The target is a bacterial DUF2620 domain-containing protein.

Target sequence: MRVAIGGMKKPEMEAAIKRADSTIETVITTDIGAVPMLESGEVDYYFGACESGGGAAISILIGMIGYGKCCTVAKNGGQVNPEVIQKFIKDGKIVFGMAHDSIEKAVPVLVEALINAQ

Starting nanobody, numbered sequentially along the chain: EVQLVESGGGLVQAGGSLRLSCAASGFTFSLPIVTWYRQAPGKEREWVAAITSSGRTFYADSVKGRFTISRDNSKNTVYLQMNSLKPEDTAVYYCNVYEDSVDKDSAEYWGQGTQVTVSS

Structure prediction before any mutation:
Amino acid sequence: MRVAIGGMKKPEMEAAIKRADSTIETVITTDIGAVPMLESGEVDYYFGACESGGGAAISILIGMIGYGKCCTVAKNGGQVNPEVIQKFIKDGKIVFGMAHDSIEKAVPVLVEALINAQ
Amino acid sequence: EVQLVESGGGLVQAGGSLRLSCAASGFTFSLPIVTWYRQAPGKEREWVAAITSSGRTFYADSVKGRFTISRDNSKNTVYLQMNSLKPEDTAVYYCNVYEDSVDKDSAEYWGQGTQVTVSS
């Protein structure tokens, strides 16, 4: 599994991914930079953080990759729902946005769901 | 010091048009990516349209063909021309500036919003 990282707090996101599964390969990039990596299969997924979890980190990816492949998994102060995340993955989501204060609680749930869907 | 101010909202009958503006101040560069979002009462915030620094545009399916996003870099302003308005377009419209970078902290700015009300 290979994950492109964009948005805010990129080193913190990378650390959270590696704590969840140390075998995951990570690439630090940007929202725009991730597009060719996703299209070529260089990376399998994109994780991006923003301030509110309102979609800013994935905004351009919605336009360039498609609305059907993008979702938000956690907002500021919001809960992380494993069942909602599992449905996103079943529906073919590959671009995952989250609030930057939710990285530590959201990333373990998201990574576990991605692994289990294999 | 960075501020985004939306304007141009109002009350309009179905089938009508409005032009929203998002004016930016406090930037020392051209606006990077600008996105319009909207939020109706009791609903999740919805992505509407985006424009890149190079002028490439993207639209949600629900507004494609009716809305046009554009930018005027000399005024640091992005516009949303909304035609053939429907009651379901009623919302507060927000502009967002998001700059993603590998060599400095990413930046996120939001305006306070402008109300659009479409009567049937």
């Amino acid at each position: 599994m290979r994950v492109a990282i964009g948005g805010m707090k990129k080193p913190e996101m990378e650390a959270a991914i590696k704590r969840a599964d140390s075998t995951i390969e990570t690439v630090i990039t940007t929202d725009i930079g991730a597009v060719p990596m996703l299209e070529s299969g260089e990376v399998d997924y994109y994780f991006g953080a923003c301030e509110s979890g309102g979609g800013a980190a994935i905004s351009i990816l919605i336009g360039m990759i498609g609305y059907g492949k993008c979702c938000t998994v956690a907002k500021n102060g919001g809960q992380v729902n494993p069942e909602v995340i599992q449905k996103f993955i079943k529906d073919g989501k590959i671009v995952f946005g989250m609030a930057h204060d939710s990285i530590e609680k959201a990333v373990p749930v998201l990574v576990e769901a991605l692994i289990n869907a294999q | 010091e960075v501020q985004l101010v939306e304007s141009g909202g109002g009350l309009v009958q179905a089938g009508g048009s409005l032009r929203l503006s998002c004016a930016a101040s406090g930037f020392t560069f051209s606006l990077p990516i600008v996105t319009w979002y909207r939020q109706a009462p009791g609903k999740e915030r919805e992505w509407v349209a985006a424009i890149t620094s190079s002028g490439r545009t993207f639209y949600a399916d629900s507004v494609k063909g009716r809305f046009t996003i554009s930018r005027d870099n000399s005024k640091n302003t992005v516009y949303l021309q909304m035609n053939s308005l429907k009651p379901e377009d009623t919302a507060v419209y927000y502009c967002n500036v998001y700059e993603d970078s590998v060599d400095k902290d990413s930046a996120e700015y939001w305006g306070q919003g402008t109300q659009v009300t479409v009567s049937s």

All structures and changes in binding described here come from computation, and none has been measured.

What do T35I and N96R do together in round 1? The binder's T35, in CDR1, hydrogen-bonds to and rests against the target's S59, while N96, in CDR3, only grazes the target's A56.

Prediction: Computed affinity decreases sharply, and the variant has no reliable docked position. Isoleucine removes a hydroxyl and arginine brings a long, charged chain near a small helix residue, but either could be responsible. The starting design remains the incumbent.

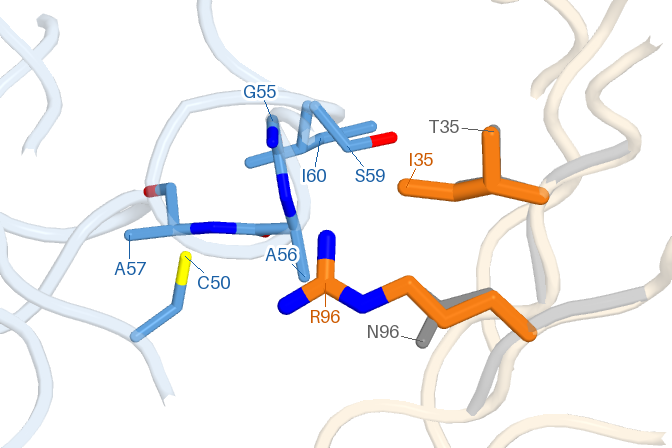
T35I and N96R, laid onto the earlier pose near target G55, A56 and S59, with old side chains gray, new ones orange and target residues blue. Here and below, any dashes link polar atoms that lie close in one sampled model; the text follows the consensus of the predictions, so the two can differ.

How does the pair I33V and S101Q fare? The binder's I33, in CDR1, lies against target I32 and I60, and S101, in CDR3, hydrogen-bonds through its backbone to target K10.

Prediction: This variant is expected to be a stronger binder, and both replacements carry forward. V33 touches only I60, and Q101 keeps the backbone bond. Target S59 trades its side-chain hydrogen bonds with binder T35 and W47 for one with Y37, and binder Y98 loses a bond to target A49. These shifts don't clearly explain the gain, and neither replacement can claim it alone.

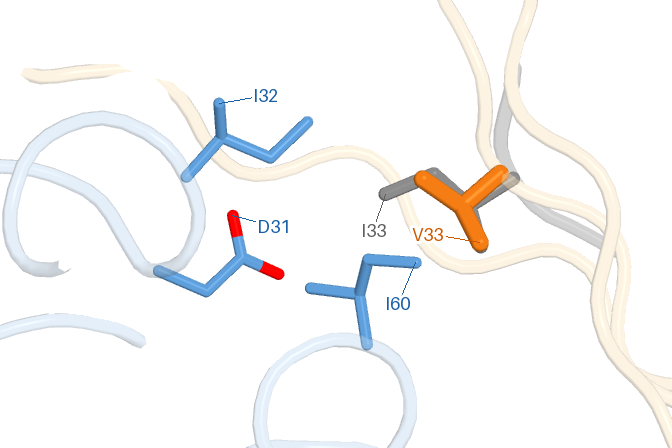
I33V beside target D31, I32 and I60.

What about F58P with E108V? The binder's F58, in CDR2, covers target I60, G63 and M64. Its E108, in CDR3, hydrogen-bonds to the backbone of target E51 and leans on E51 and A56.

Prediction: A much weaker binder is expected, with no dependable model of the complex. Losing the aromatic ring or the hydrogen-bonding carboxylate could each be costly, and proline may also distort the backbone. The incumbent stays.

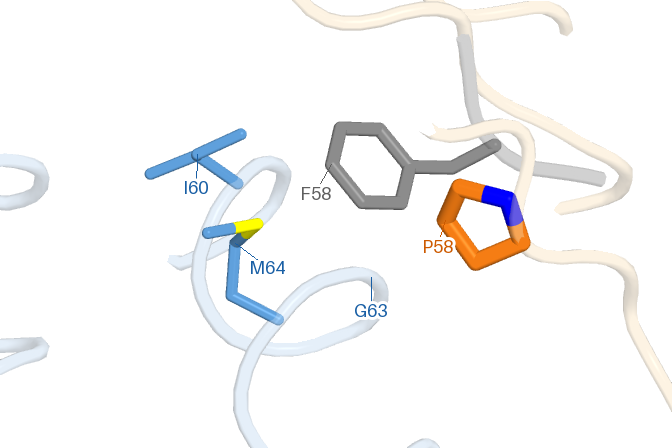
F58P with target I60, G63 and M64.

What happens with A50F? The binder's small A50, in CDR2, just brushes target I60.

Prediction: Modelled affinity decreases steeply, so alanine stays. F50 reaches target S59, I60 and G63, and some contacts form elsewhere. However, binder T52 and F58 lose their hold on I60, and W47 loses its bond to the S59 backbone. The new ring probably crowds out neighbors that already fit this helix well.

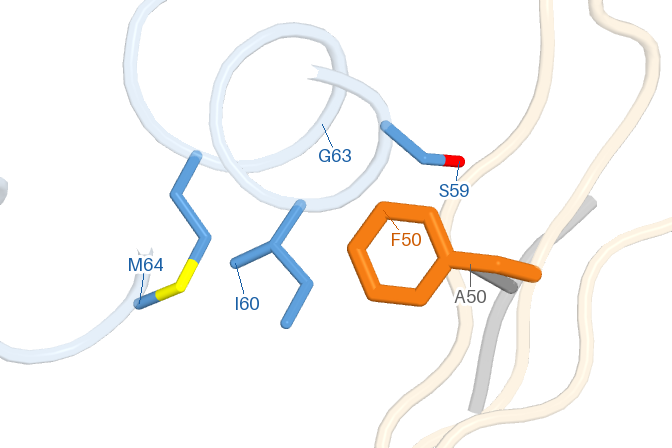
A50F next to target S59, I60, G63 and M64.

Round 5 asks about F58R alone: what follows when arginine replaces the binder ring lying across target I60, G63 and M64?

Prediction: The variant is expected to bind far more weakly, and no convincing pose emerges. This nonpolar patch offers no acidic partner for arginine, so a flat, hydrophobic ring likely suits it better. The incumbent keeps F58.

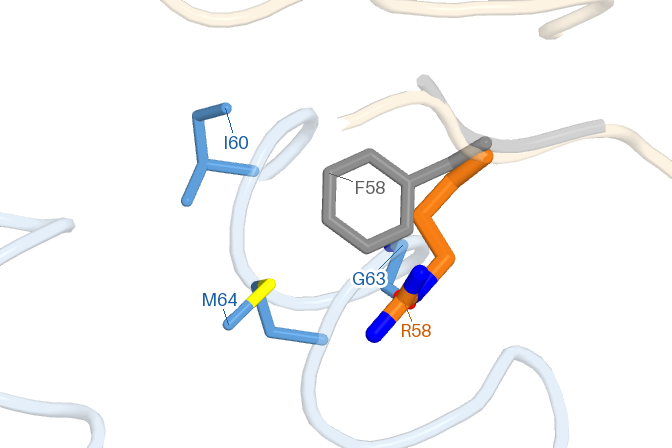
F58R facing target I60, G63 and M64.

What does K104R do? The binder's K104, in CDR3, makes only glancing contact with target G7 and K10, and the replacement preserves its positive charge.

Prediction: Predicted affinity increases, and this becomes the incumbent. R104 hydrogen-bonds through its backbone to target K10, and binder D105 settles against target M8, though D100 no longer rests on target D31. Since the new bond uses the backbone, arginine may help indirectly by adjusting the loop's shape.

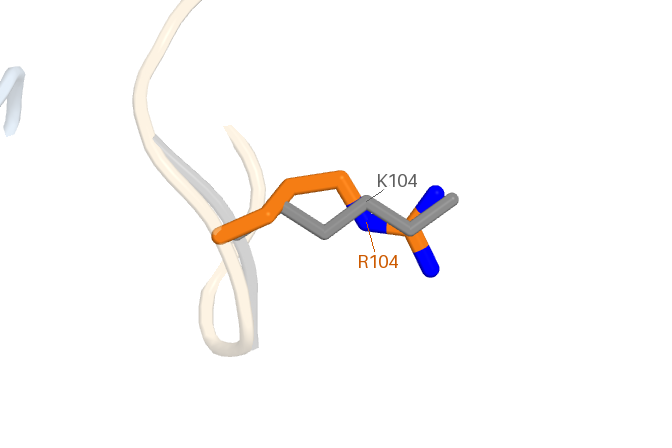
K104R, with no target residue near enough to be drawn.

How does E108W compare? The binder's E108 touches target A56 and bonds to the backbone of target E51, while sitting close to that residue's matching negative charge.

Prediction: There is a large decrease in predicted affinity, and the complex cannot be placed with confidence. Tryptophan removes the charge repulsion, but the glutamate's hydrogen bond and slimmer shape probably matter more. E108 is retained.

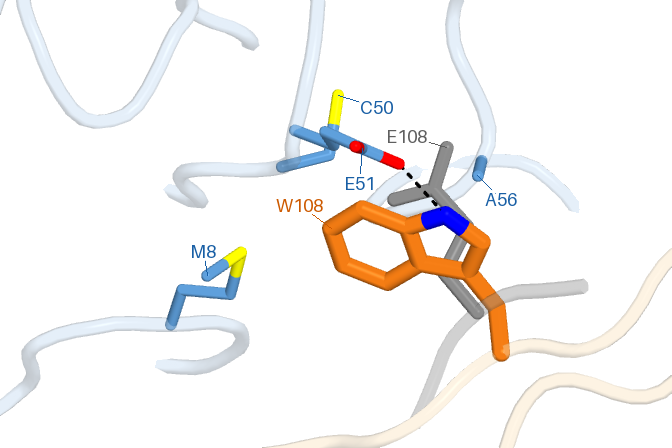
E108W among target M8, C50, E51 and A56.

What is the effect of Y98R? The binder's Y98, in CDR3, sits against target D31, A56 and A57.

Prediction: This is expected to be a far weaker binder, without a trustworthy pose, and it is set aside. Arginine could in principle pair with D31, but it is likely a poor substitute for a ring covering the alanines.

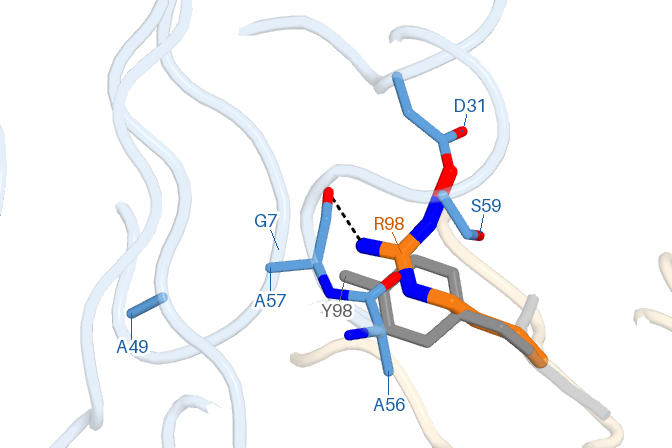
Y98R near target D31, A56 and A57.

And the opposite charge, Y98D? Here a short acid replaces the same binder ring over target D31, A56 and A57.

Prediction: Computed affinity again decreases greatly, with no settled binding position. Aspartate covers little surface and may repel D31. That both charges fare poorly suggests this site favors a neutral side chain, and Y98 stays.

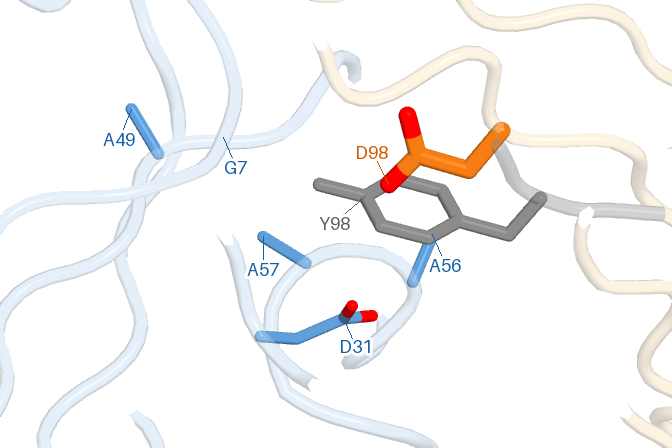
Y98D near target D31, A56 and A57.

Round 10 brings V102F: how does a ring do in place of the CDR3 valine that rests on target T29?

Prediction: A weaker binder is expected, so the incumbent holds. F102 touches both I28 and T29 on the target, but binder R104 loses its bond to target K10, D105 leaves target M8, and the hydrogen bonds around target S59 rearrange. The bulky ring may gain its extra contact by pulling the loop out of place.

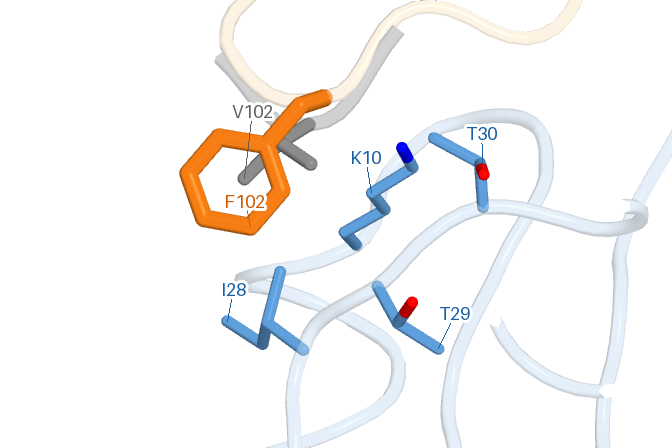
V102F alongside target K10, I28, T29 and T30.

What comes of N96L? The binder's polar N96 barely reaches target A56 and S59.

Prediction: Modelled affinity increases, and L96 joins the incumbent. Leucine fits against A56 while the other contacts hold. It is close to asparagine in size but nonpolar, which probably makes it a better partner for alanine's methyl group.

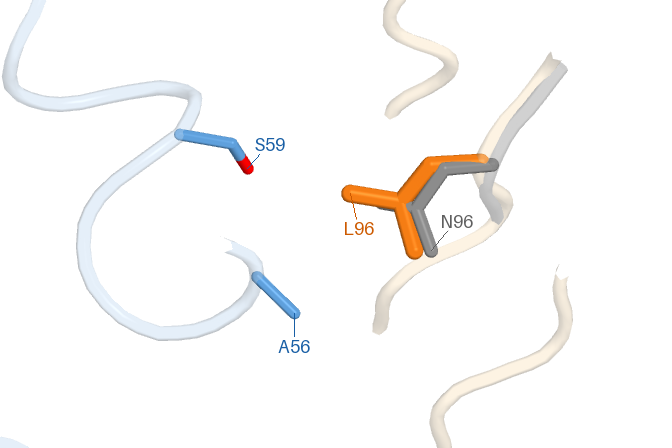
N96L beside target A56 and S59.

How about V102Q? This puts a flexible, polar side chain where the binder's valine meets target T29.

Prediction: Predicted affinity is essentially unchanged, and the incumbent keeps valine. Q102 only skims target K10, I28, T29 and T30, and binder R104 loses its backbone bond to K10. That bond therefore seems dispensable here, so its loss alone is unlikely to explain the V102F result.

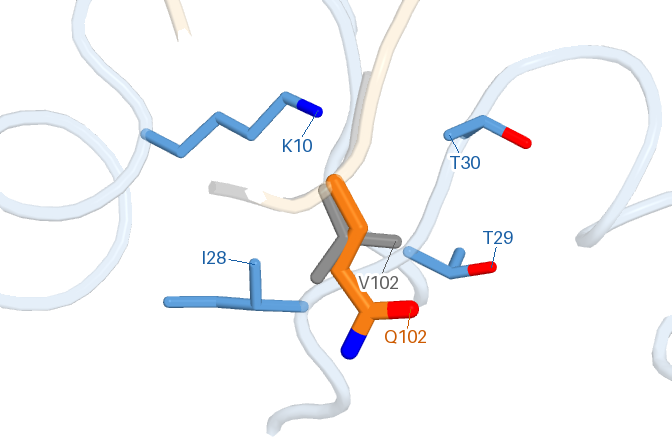
V102Q alongside target K10, I28, T29 and T30.

What does T35G change? In the incumbent, the binder's T35 rests against target S59 without hydrogen-bonding to it.

Prediction: The variant is expected to be a much weaker binder and is dropped. G35 makes no lasting contact. Binder W47 switches its hydrogen bond from the S59 backbone to the side chain, and Y37 gains contact with target G55. Removing threonine probably leaves a gap and may loosen the binder strand that supports this surface.

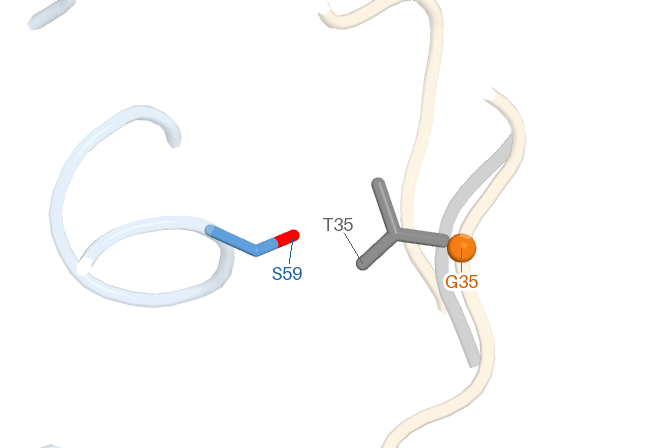
T35G opposite target S59.

What about the neutral replacement Y98Q? The binder's tyrosine now lies on target A56 and A57.

Prediction: Computed affinity decreases, though less severely than with either charged replacement, and tyrosine stays. Q98 hydrogen-bonds to target D31 and the A56 backbone, and binder D100 regains contact with D31. These polar gains apparently cannot make up for the ring's coverage of the alanines.

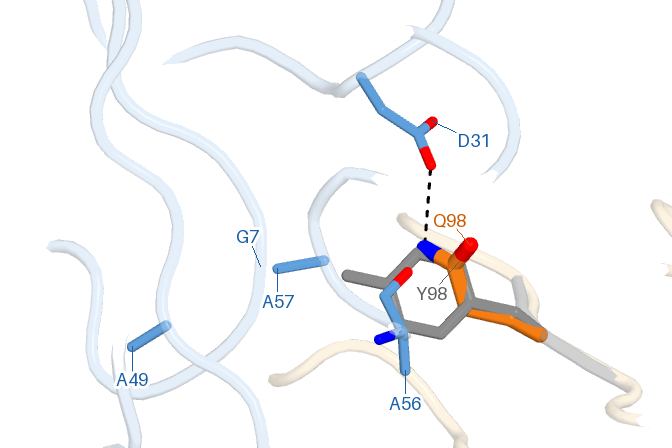
Y98Q near target D31, A56 and A57.

How do S106N and E108T work together in round 15? The binder's S106, in CDR3, nestles against target G7 with a backbone-to-backbone hydrogen bond. E108 bonds to the backbone of target E51 and touches E51 and A56.

Prediction: Far weaker binding is expected, and no credible pose is found. Asparagine may crowd G7, or threonine may be too short to reach E51, but their effects cannot be separated. Neither replacement is kept.

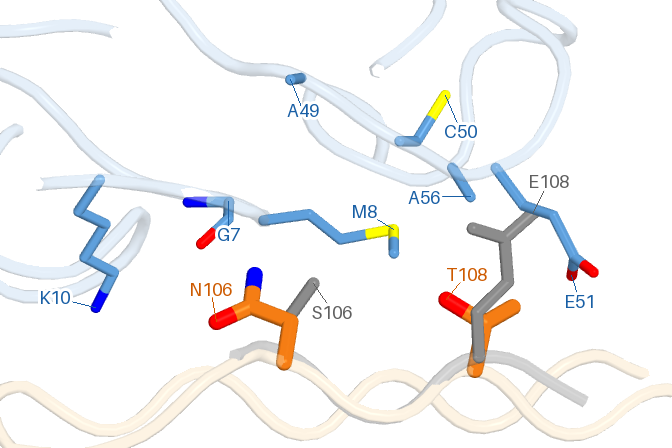
S106N and E108T near target G7, M8, E51 and A56.

What follows from L96S? It swaps the binder leucine lying on target A56 for a small, polar residue.

Prediction: Predicted affinity decreases, leaving L96 in place. S96 has no consistent contact, and binder Y37 stops resting on target S59, although T35 and W47 regain hydrogen bonds to it. Along with N96L, this suggests that nonpolar filling here is worth more than those bonds.

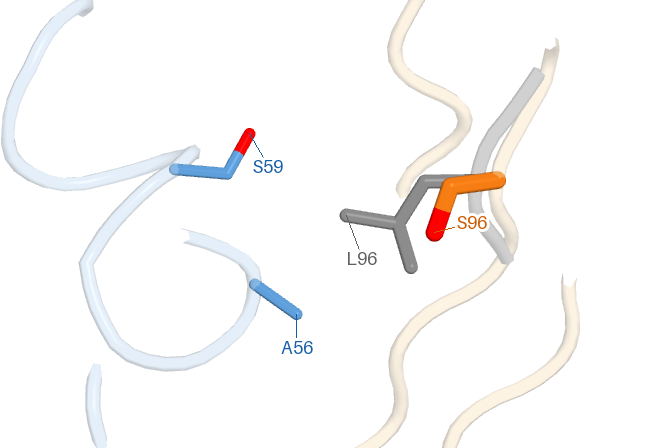
L96S beside target A56 and S59.

How does F58W fare? It puts a larger aromatic group where the binder's phenylalanine covers target I60, G63 and M64.

Prediction: The variant is expected to be a weaker binder, so F58 remains. W58 keeps those contacts and adds a hydrogen bond to the G63 backbone, but binder T52 loses touch with I60. The decline is milder than with arginine, suggesting that a ring suits the patch but this one crowds its neighbor.

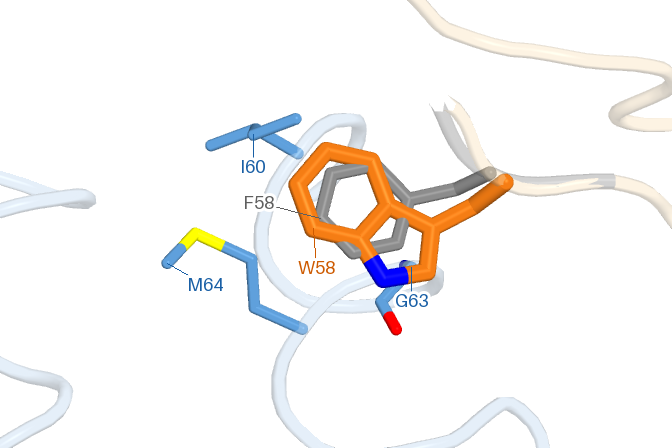
F58W over target I60, G63 and M64.

The best design overall carries I33V, N96L, S101Q and K104R. It is expected to be a much stronger binder than the starting nanobody, and its interface is modelled with confidence.

Final sequence: EVQLVESGGGLVQAGGSLRLSCAASGFTFSLPVVTWYRQAPGKEREWVAAITSSGRTFYADSVKGRFTISRDNSKNTVYLQMNSLKPEDTAVYYCLVYEDQVDRDSAEYWGQGTQVTVSS

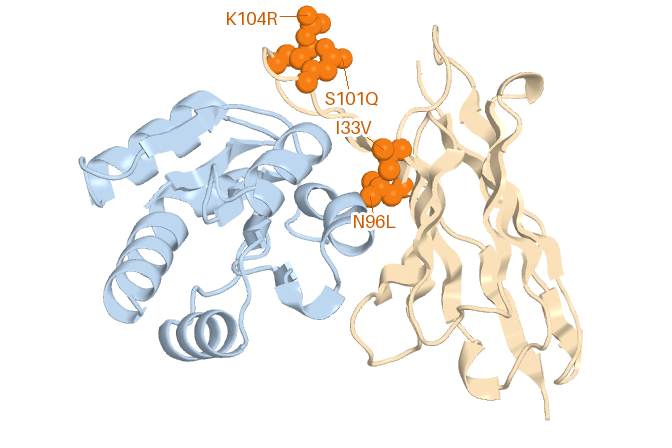
The final complex, with the target pale blue, the binder pale orange and the side chains that differ from the start as orange spheres.

The predictions favor snug, mostly nonpolar coverage of the target's helical surface from A56 to M64. On the binder, that means leucine at 96 and tyrosine at 98 over the target's alanines, threonine at 35 against S59, a small residue at 50, and phenylalanine at 58 over I60, G63 and M64. Binder V33 and T52 also meet I60. Framework residues Y37 and W47 hydrogen-bond to the target's backbone, and E44 pairs with target K75, though these framework positions were never varied.

Around the target's loops, the favored design relies on polar contacts from CDR3. Binder D100, also untested, forms a salt bridge with target K10, while Q101 and residues 104 to 106 bond to the target's G7 to K10 stretch. Arginine is preferred to lysine at binder position 104, valine or glutamine serves at 102, and glutamate is worth keeping at 108 despite the like charge on target E51.

The predictions argue against charges at binder positions 58 and 98, extra bulk at 50, 58, 102 and 108, and shrinking 35 or 96. Against this target, a new contact or hydrogen bond often fails to pay off when it displaces an existing close fit.